Client: The target is a YybH family protein from Bacilli: MSNKYKNLDILEDYIMRINTHDFKQVNEILTKKSLFIFTDQICSTPNEIQNYFENAWIEIRDEVYAANEVRLLFEDNHTKVYTYIYEYSGYDCNDQYVKGKGKATNVFCKIDGSWKLVHEHLSSF

The starting nanobody, numbered sequentially rather than by an antibody scheme, is: QVQLVESGGGLVQVGGSLRLSCVVSGSNFEYSIVGWYRQAPGKRREMVADIFPSGKTAYAGSVKGRFTISRDNAKKTSYLQMNNVKPEDTGVYYCRLVTSQFYWGQGTQVTVSS

Backbone model:
């Protein structure tokens, strides 16, 4: 459990961690079984997930990531399911300002008293 | 409810300086990205600067070395120090806050005259 973000809603916490551009921050809310289906790759191991995030931050420098049109589809004491439109912006390798968006589903589970992101599914429009 | 209020805009001579302020209420400011964007007449809104919770900054190439973004978490305020201004810096300057989502201020006009 991260002391840095403990008073935030778990989706807001996750987005804030992404915007640190430090995978250690994101990894604090993942499990060994967390599964990410990105638009172009499935990442099912911690190393694959780490490499994907770190490569993304290299490809889009100073990335700003946000969630719009957030819907809480399901919530109980141990599970939260969100969908949202993700948006990002930053600078590519040519220093051109770029933006993109897509659709996201996140599944969070409370494990040993801590909320963890167990699944992310991204798709294109 | 999140509110962003910009101030400090106005008329400034070419080569001069101006400081914009953005006061934020109703959010977890200290964990947010704060940024400044601008829109010149007939153009799209463009990024000027962002400051991350860590204090890391990012600038558009056209303002690098002339503008400085900063934040004061205790006052929930971001500042944009504009130095050595040019005619192309004329436009409406908007404060943006990023929590999990985007929030925008109303904008403050900056006009650079020779």
């Amino acid at each position: 459990m991260s002391n840095k973000y403990k008073n935030l809603d778990i989706l807001e916490d996750y987005i804030m961690r992404i915007n640190t551009h430090d995978f250690k921050q994101v990894n604090e809310i993942l499990t060994k079984k967390s599964l990410f289906i990105f638009t172009d790759q499935i990442c099912s191991t911690p190393n694959e997930i780490q490499n994907y995030f770190e490569n993304a931050w290299i490809e889009i420098r100073d990335e700003v990531y946000a969630a719009n049109e957030v819907r809480l589809l399901f919530e109980d004491n141990h599970t939260k399911v969100y969908t949202y439109i993700y948006e990002y912006s930053g600078y590519d390798c040519n220093d051109q300002y770029v933006k993109g968006k897509g659709k996201a589903t996140n599944v969070f589970c409370k494990i040993d008293g801590s909320w963890k992101l167990v699944h992310e599914h991204l798709s294109s429009f | 409810q999140v509110q962003l209020v910009e101030s400090g805009g106005g008329l400034v001579q070419v080569g001069g300086s101006l400081r914009l302020s953005c006061v934020v209420s109703g959010s977890n400011f200290e964990y947010s990205i704060v940024g400044w964007y601008r829109q010149a007449p007939g153009k799209r809104r463009e990024m000027v600067a962002d400051i991350f919770p860590s204090g890391k900054t990012a600038y558009a190439g056209s303002v690098k070395g002339r503008f400085t973004i900063s934040r004061d978490n205790a006052k929930k305020t971001s500042y944009l120090q504009m130095n050595n201004v040019k005619p192309e810096d004329t436009g409406v300057y908007y404060c943006r806050l990023v929590t999990s989502q985007f929030y925008w201020g109303q904008g403050t006009q900056v006009t650079v005259s020779s």

Consultant: All structures and outcomes here are computed, not measured, and come from comparing predicted interfaces.

Client: The first round changes the binder's Thr99 to Phe and Phe102 to Ile, both in CDR3. What happens?

Consultant: The pair scores above the start and becomes the reference, the design that further edits build on. Thr99 only grazed the target, whereas the larger Phe99 reaches its hydrophobic Leu8 and Met16. Ile102 still packs on target Ala66 and trades Glu87 for Asn68, where it adds a backbone hydrogen bond. Better nonpolar packing may explain the gain, but neither edit can be credited separately.

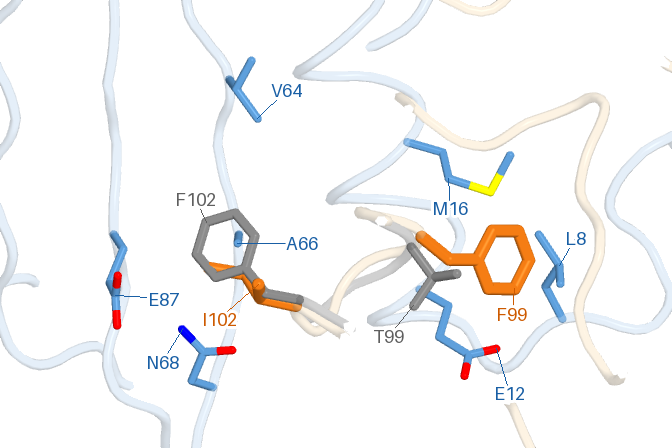
Thr99 to Phe and Phe102 to Ile near target Leu8, Met16, Ala66 and Asn68, with old side chains gray, new ones orange and target residues blue. These views use one predicted model apiece and draw its polar contacts as dashes; the text goes by what most predictions agree on, which may be fewer bonds.

Client: What about Val98 to Ile in CDR3?

Consultant: It scores far below the reference, so Val98 stays. Both side chains rest against target Val64 and Ala66, so the contacts don't explain the drop. There may be no room for an extra carbon against that strand.

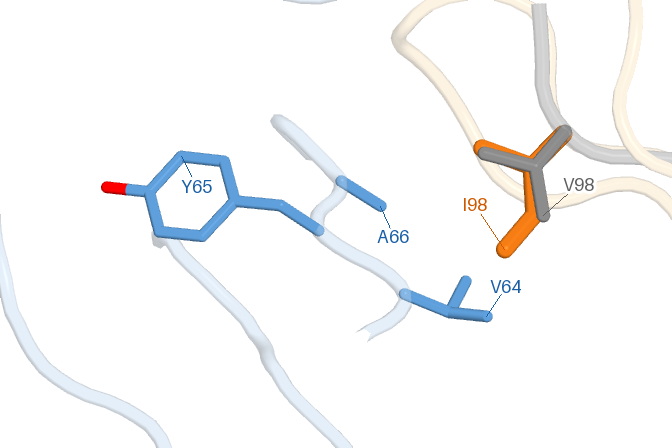
Val98 to Ile beside target Val64, Tyr65 and Ala66.

Client: And Tyr59 to Leu in CDR2, with Phe99 to Tyr and Gln101 to Trp in CDR3?

Consultant: That combination scores far below the reference and is dropped. Previously, Tyr59 made a backbone hydrogen bond to target Tyr91, Phe99 covered target Leu8 and Met16, and Gln101 hardly engaged. The edited binder cannot be placed reliably, so there are no new contacts to interpret.

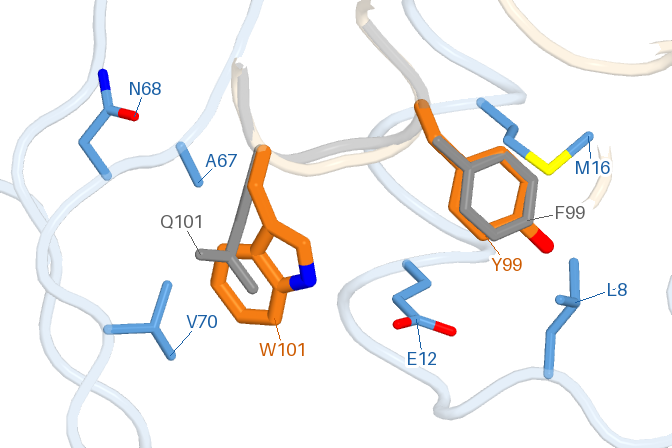
Phe99 to Tyr and Gln101 to Trp with target Leu8, Met16, Ala67 and Asn68.

Client: How does Ser100 to Ala fare, also in CDR3?

Consultant: It scores above the reference and is carried forward. Like serine, alanine nestles against Glu12 and Ile15 on a target helix and hydrogen-bonds, backbone to backbone, with target Ala67. The binder's Gln101 now reaches target Val70 too. The hydroxyl seems unnecessary, and a methyl group probably suits this partly nonpolar spot better.

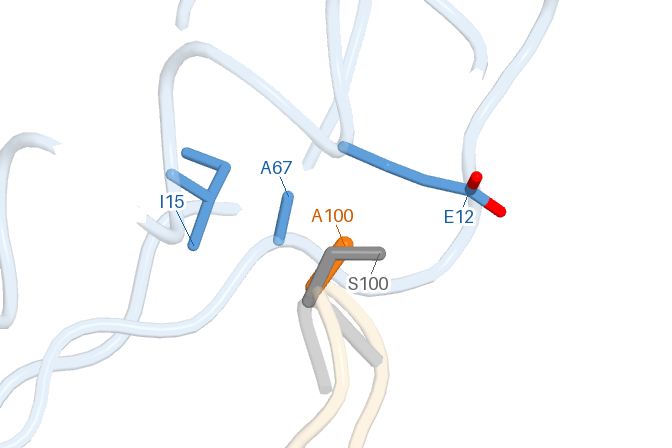
Ser100 to Ala among target Glu12, Ile15 and Ala67.

Client: What comes of Tyr31 to Lys in CDR1, Ala58 to Asn in CDR2 and Gln101 to Arg?

Consultant: Together they score below the reference, and none is kept. The binder moves, and Lys31 holds nothing steadily where tyrosine lay against target Tyr5, Leu8 and Met16. Asn58 leaves target Asp62 for Tyr91 and Tyr97, while Arg101 gains salt bridges to target Asp9 and Glu12. The lost packing may outweigh those gains, though the edits aren't separated.

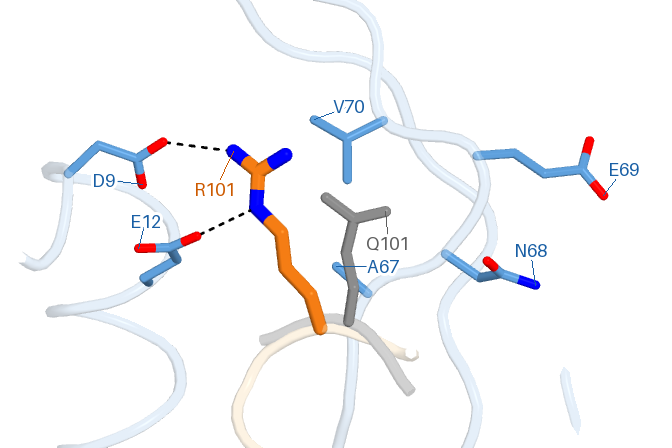
Gln101 to Arg near target Asp9, Glu12 and Val70.

Client: Next come Ile33 to Val in CDR1, and Phe52 to Arg and Ala58 to Asn in CDR2. How do they compare?

Consultant: They score far below the reference, which stands. The shorter Val33 retains target Val64 but loses Asn19. Phe52 lay against target His21, Asp62 and Val64; arginine keeps only Asp62, hydrogen-bonding to its backbone. Asn58 bonds to target Arg61 and Asp62. These polar links may be poor compensation for the packing given up.

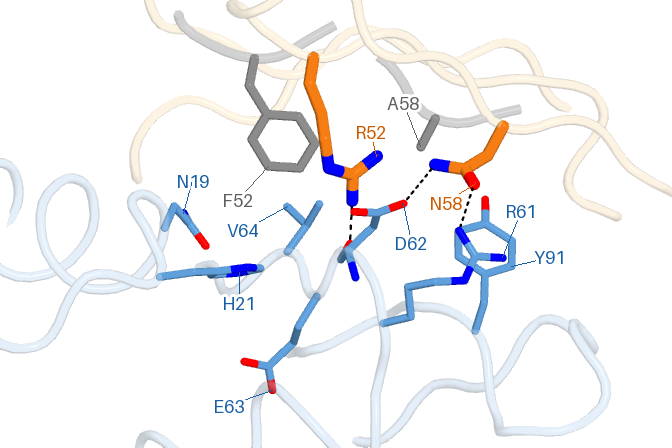
Phe52 to Arg and Ala58 to Asn with target His21, Arg61, Asp62 and Val64.

Client: And just Phe52 to Arg with Ala58 to Asn?

Consultant: Again the design scores far below the reference and is set aside. Both new side chains gather at target Asp62, and the ring's contacts with target His21 and Val64 are gone. The previous drop therefore didn't require the edit at binder position 33.

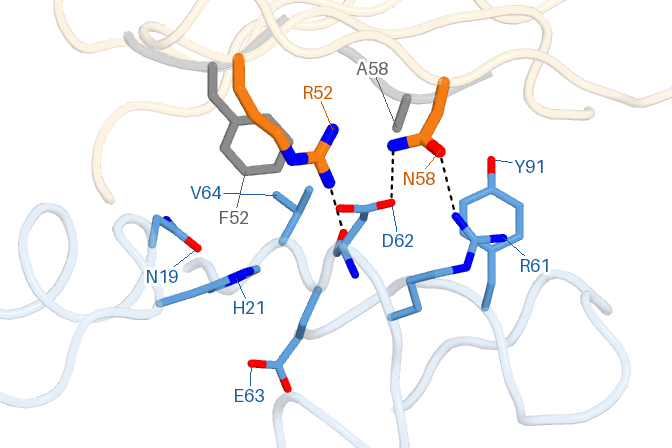
Phe52 to Arg and Ala58 to Asn around target Arg61, Asp62 and Val64.

Client: What does Ile102 to Gly do?

Consultant: Glycine scores far below isoleucine, which remains. Without a side chain, the packing on target Ala66 and Asn68 disappears, along with the backbone hydrogen bond, and the binder shifts. Ile102 probably helps seat CDR3 on this strand, and glycine may also loosen the loop.

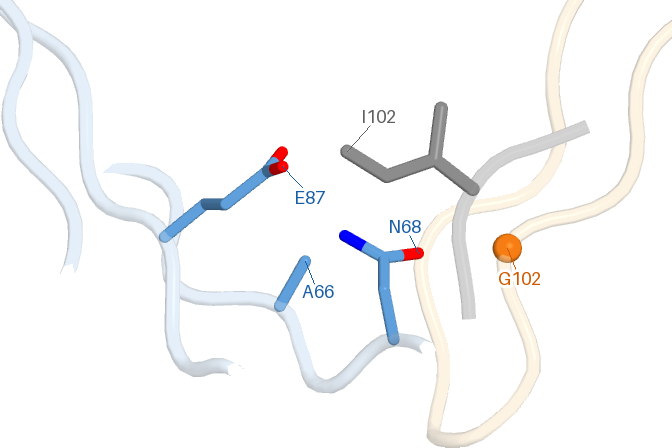
Ile102 to Gly beside target Ala66, Asn68 and Glu87.

Client: How about Tyr31 to Arg, Phe52 to Leu and Tyr59 to Phe?

Consultant: This round scores far below the reference, so nothing carries over. Arg31 merely brushes the target, giving up tyrosine's packing on its Tyr5, Leu8 and Met16. In an altered pose, Leu52 meets target Tyr91 and Tyr97 instead of His21, Asp62 and Val64, and Phe59 loses an already faint contact. Both positive replacements for Tyr31 lose its packing, but neither comes alone.

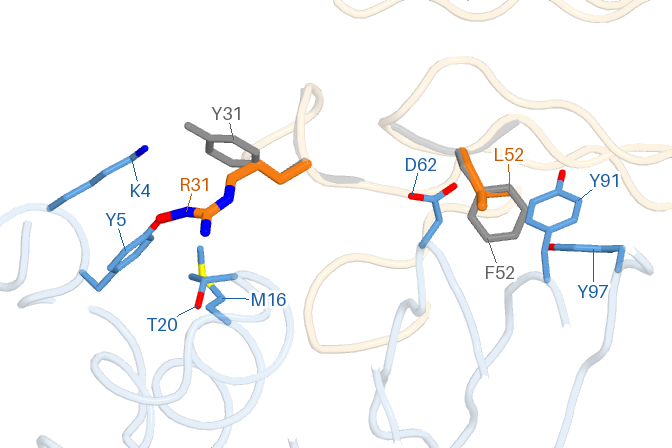
Phe52 to Leu and Tyr31 to Arg, with the old binder overlaid on the new pose, near target Tyr5, Met16, Tyr91 and Tyr97.

Client: What if Phe52 to Arg, Ala58 to Asn and Gln101 to Arg come together?

Consultant: The trio scores above the reference and replaces it. Arg101 keeps glutamine's contact with target Val70 and adds salt bridges to the acidic Asp9 and Glu12. The binder settles differently: Arg52 gives up target His21 and Val64 but hydrogen-bonds to Ser89, Tyr97 and the backbone of Asp62. Asn58 bonds to target Tyr91 and packs against it and Tyr97. The binder's Asn28 also gains target Tyr5 and Lys6, while its Tyr31 loses target Met16.

The two CDR2 edits alone scored far below the same reference, so Arg101 makes the difference in this combination, perhaps by favoring a pose that gives them better partners.

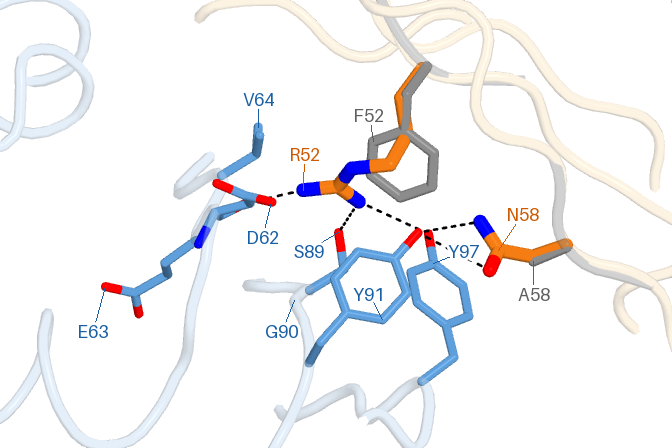
Phe52 to Arg and Ala58 to Asn, with the old binder overlaid on the new pose, near target Asp62, Ser89, Tyr91 and Tyr97.

Client: What follows from Arg101 to Lys?

Consultant: Lysine scores far below arginine and isn't adopted. Despite its equal charge, it touches only target Val70, losing the salt bridges to Asp9 and Glu12, and the pose changes. Arginine's longer reach and broad, forked tip seem necessary to span both acids.

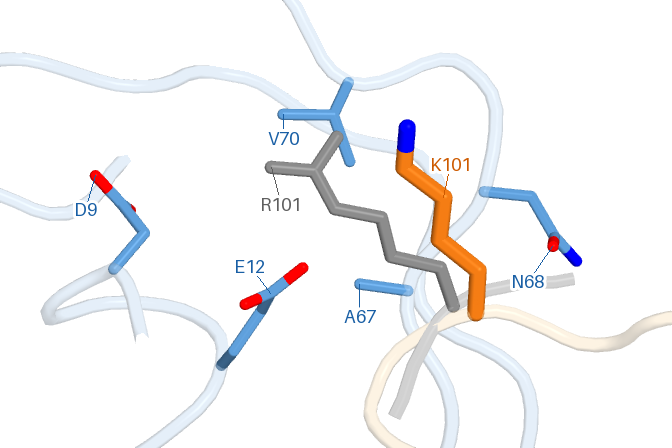
Arg101 to Lys with target Asp9, Glu12 and Val70.

Client: And Tyr31 to Ala?

Consultant: It scores about level with the reference, which keeps Tyr31. Alanine still meets target Tyr5, though no longer Lys4. The ring apparently adds little in this pose, whatever it contributed in the earlier one.

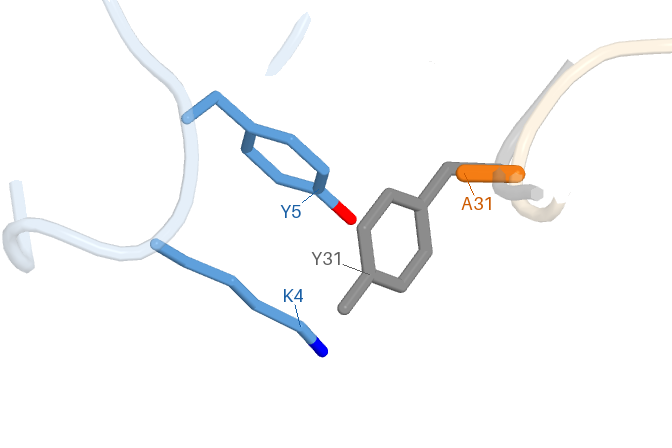
Tyr31 to Ala beside target Lys4 and Tyr5.

Client: Where does Arg52 to Tyr land?

Consultant: It scores below the reference, so Arg52 stays. Tyrosine preserves the hydrogen bonds to target Ser89 and Tyr97 and the packing on Tyr91, but misses the backbone of Asp62. The binder's Lys56 also ends up near the target's similarly charged Arg61. Either could account for the cost.

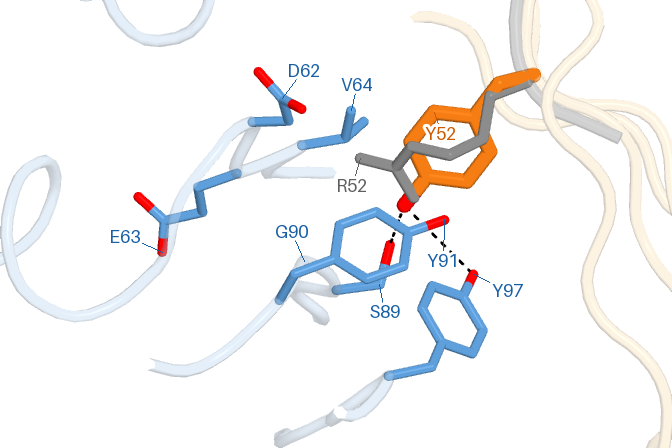
Arg52 to Tyr among target Asp62, Ser89, Tyr91 and Tyr97.

Client: And Arg52 to Gln?

Consultant: That one scores far below the reference and is discarded. Glutamine holds none of arginine's partners steadily, and the binder's Asp50 and Tyr37 lose hydrogen bonds to target Tyr97 and Lys99, respectively. Reach probably matters as well as polarity: arginine spans the site, tyrosine covers part, and glutamine falls short.

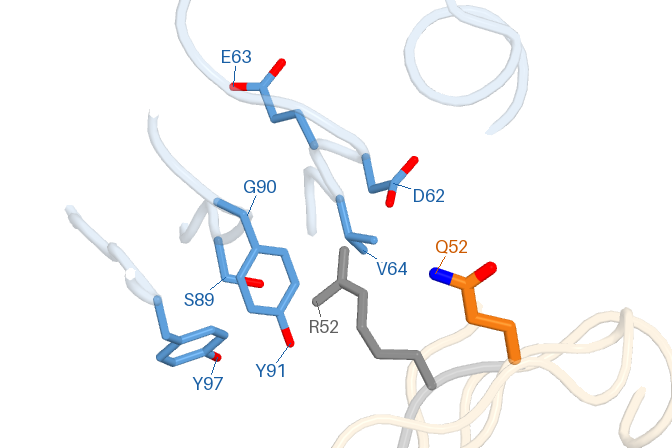
Arg52 to Gln near target Asp62, Ser89 and Tyr97.

Client: What happens with Tyr103 to Ile in CDR3?

Consultant: The design scores far below the reference, leaving Tyr103 in place. Tyrosine only skims target Glu12 and isoleucine has no stable partner, so direct contacts explain little. The binder does shift, suggesting that the ring may support the loop's shape.

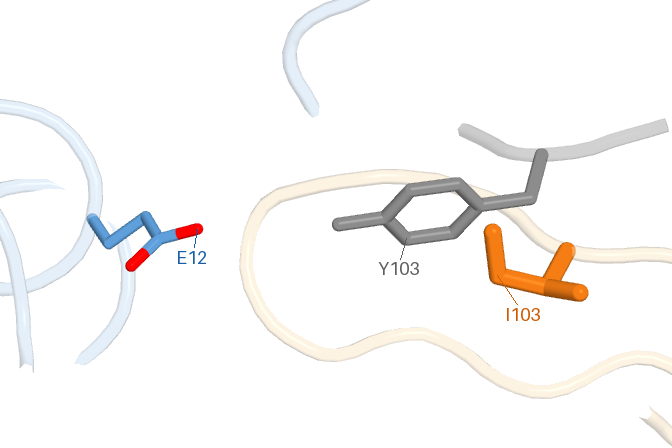
Tyr103 to Ile with target Glu12.

Client: How does Ile102 to Met compare?

Consultant: Methionine scores far below the reference, and Ile102 is retained. Isoleucine fits against target Ala66, Asn68 and Glu87 and pairs its backbone with Ala67. Methionine packs only on Ala66, and its backbone bond goes to Asn68 as the binder moves. Taken with the glycine result, this suggests a need for compact, branched bulk.

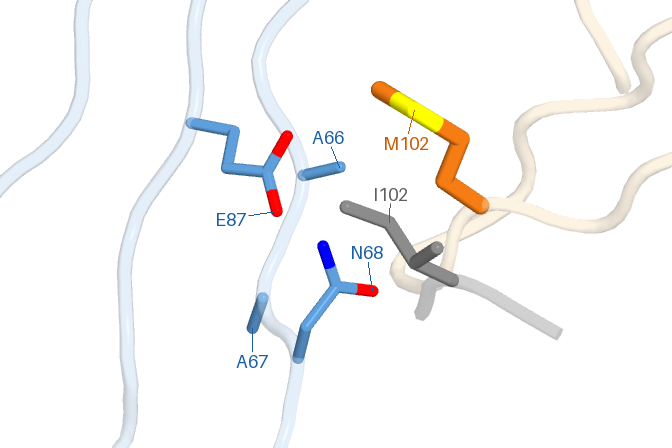
Ile102 to Met beside target Ala66, Ala67, Asn68 and Glu87.

Client: What about Phe99 to Tyr, Ala100 to Val and Arg101 to Val?

Consultant: These score far below the reference and aren't kept. The more polar Tyr99 leaves phenylalanine's place against target Tyr5, Leu8 and Met16. Val100 preserves alanine's contacts, but uncharged Val101 cannot form salt bridges with target Asp9 and Glu12. Binder positions 99 and 101 are the likelier causes, although this round isolates neither.

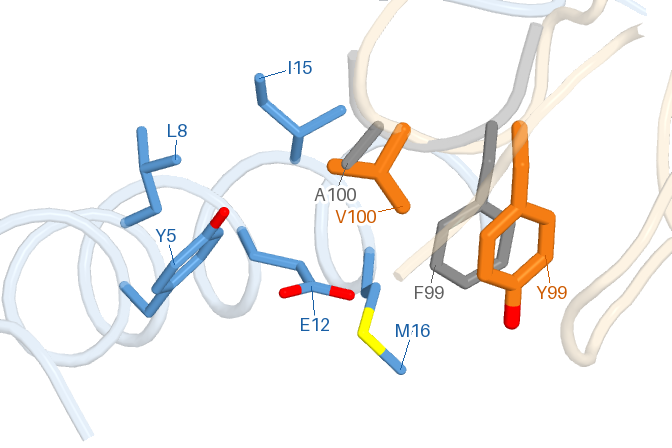
Ala100 to Val and Phe99 to Tyr near target Tyr5, Leu8, Glu12, Ile15 and Met16.

Client: Which design is best overall?

Consultant: The one carrying Phe52 to Arg, Ala58 to Asn, Thr99 to Phe, Ser100 to Ala, Gln101 to Arg and Phe102 to Ile. It scores far above the start, and its interface is predicted with confidence.

Its sequence is: QVQLVESGGGLVQVGGSLRLSCVVSGSNFEYSIVGWYRQAPGKRREMVADIRPSGKTNYAGSVKGRFTISRDNAKKTSYLQMNNVKPEDTGVYYCRLVFARIYWGQGTQVTVSS

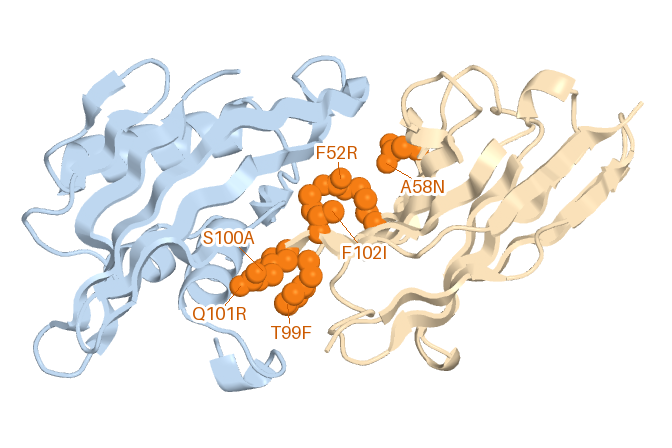
The whole final complex, with the target pale blue, the binder pale orange and side chains that differ from the start as orange spheres.

Client: So what does this target want from a binder?

Consultant: The predictions favor a closely fitted CDR3. That means valine at 98, a nonpolar ring at 99 against target Tyr5, Leu8 and Met16, and a small nonpolar residue at 100 against the helix. Position 101 needs arginine for target Asp9 and Glu12, and 102 needs isoleucine along the strand, with the backbones of 100 and 102 both bonding to target Ala67.

In CDR2, they favor Arg52 and Asn58 hydrogen-bonding around target Ser89, Tyr91 and Tyr97, a pair that helps only with the binder's Arg101 present. The binder's Asp50, Lys56 and Arg96 add modelled salt bridges to target Lys99, Asp95 and Glu87, respectively, though no edit tests them. Binder position 31 tolerates alanine in the final pose.

The predictions argue against shortening the binder's Arg52, stripping the side chain from Ile102, or treating Tyr103 as expendable because it makes little contact. Even conservative edits deserve caution here, since Val98 to Ile, Arg101 to Lys and Ile102 to Met each carry a large predicted cost.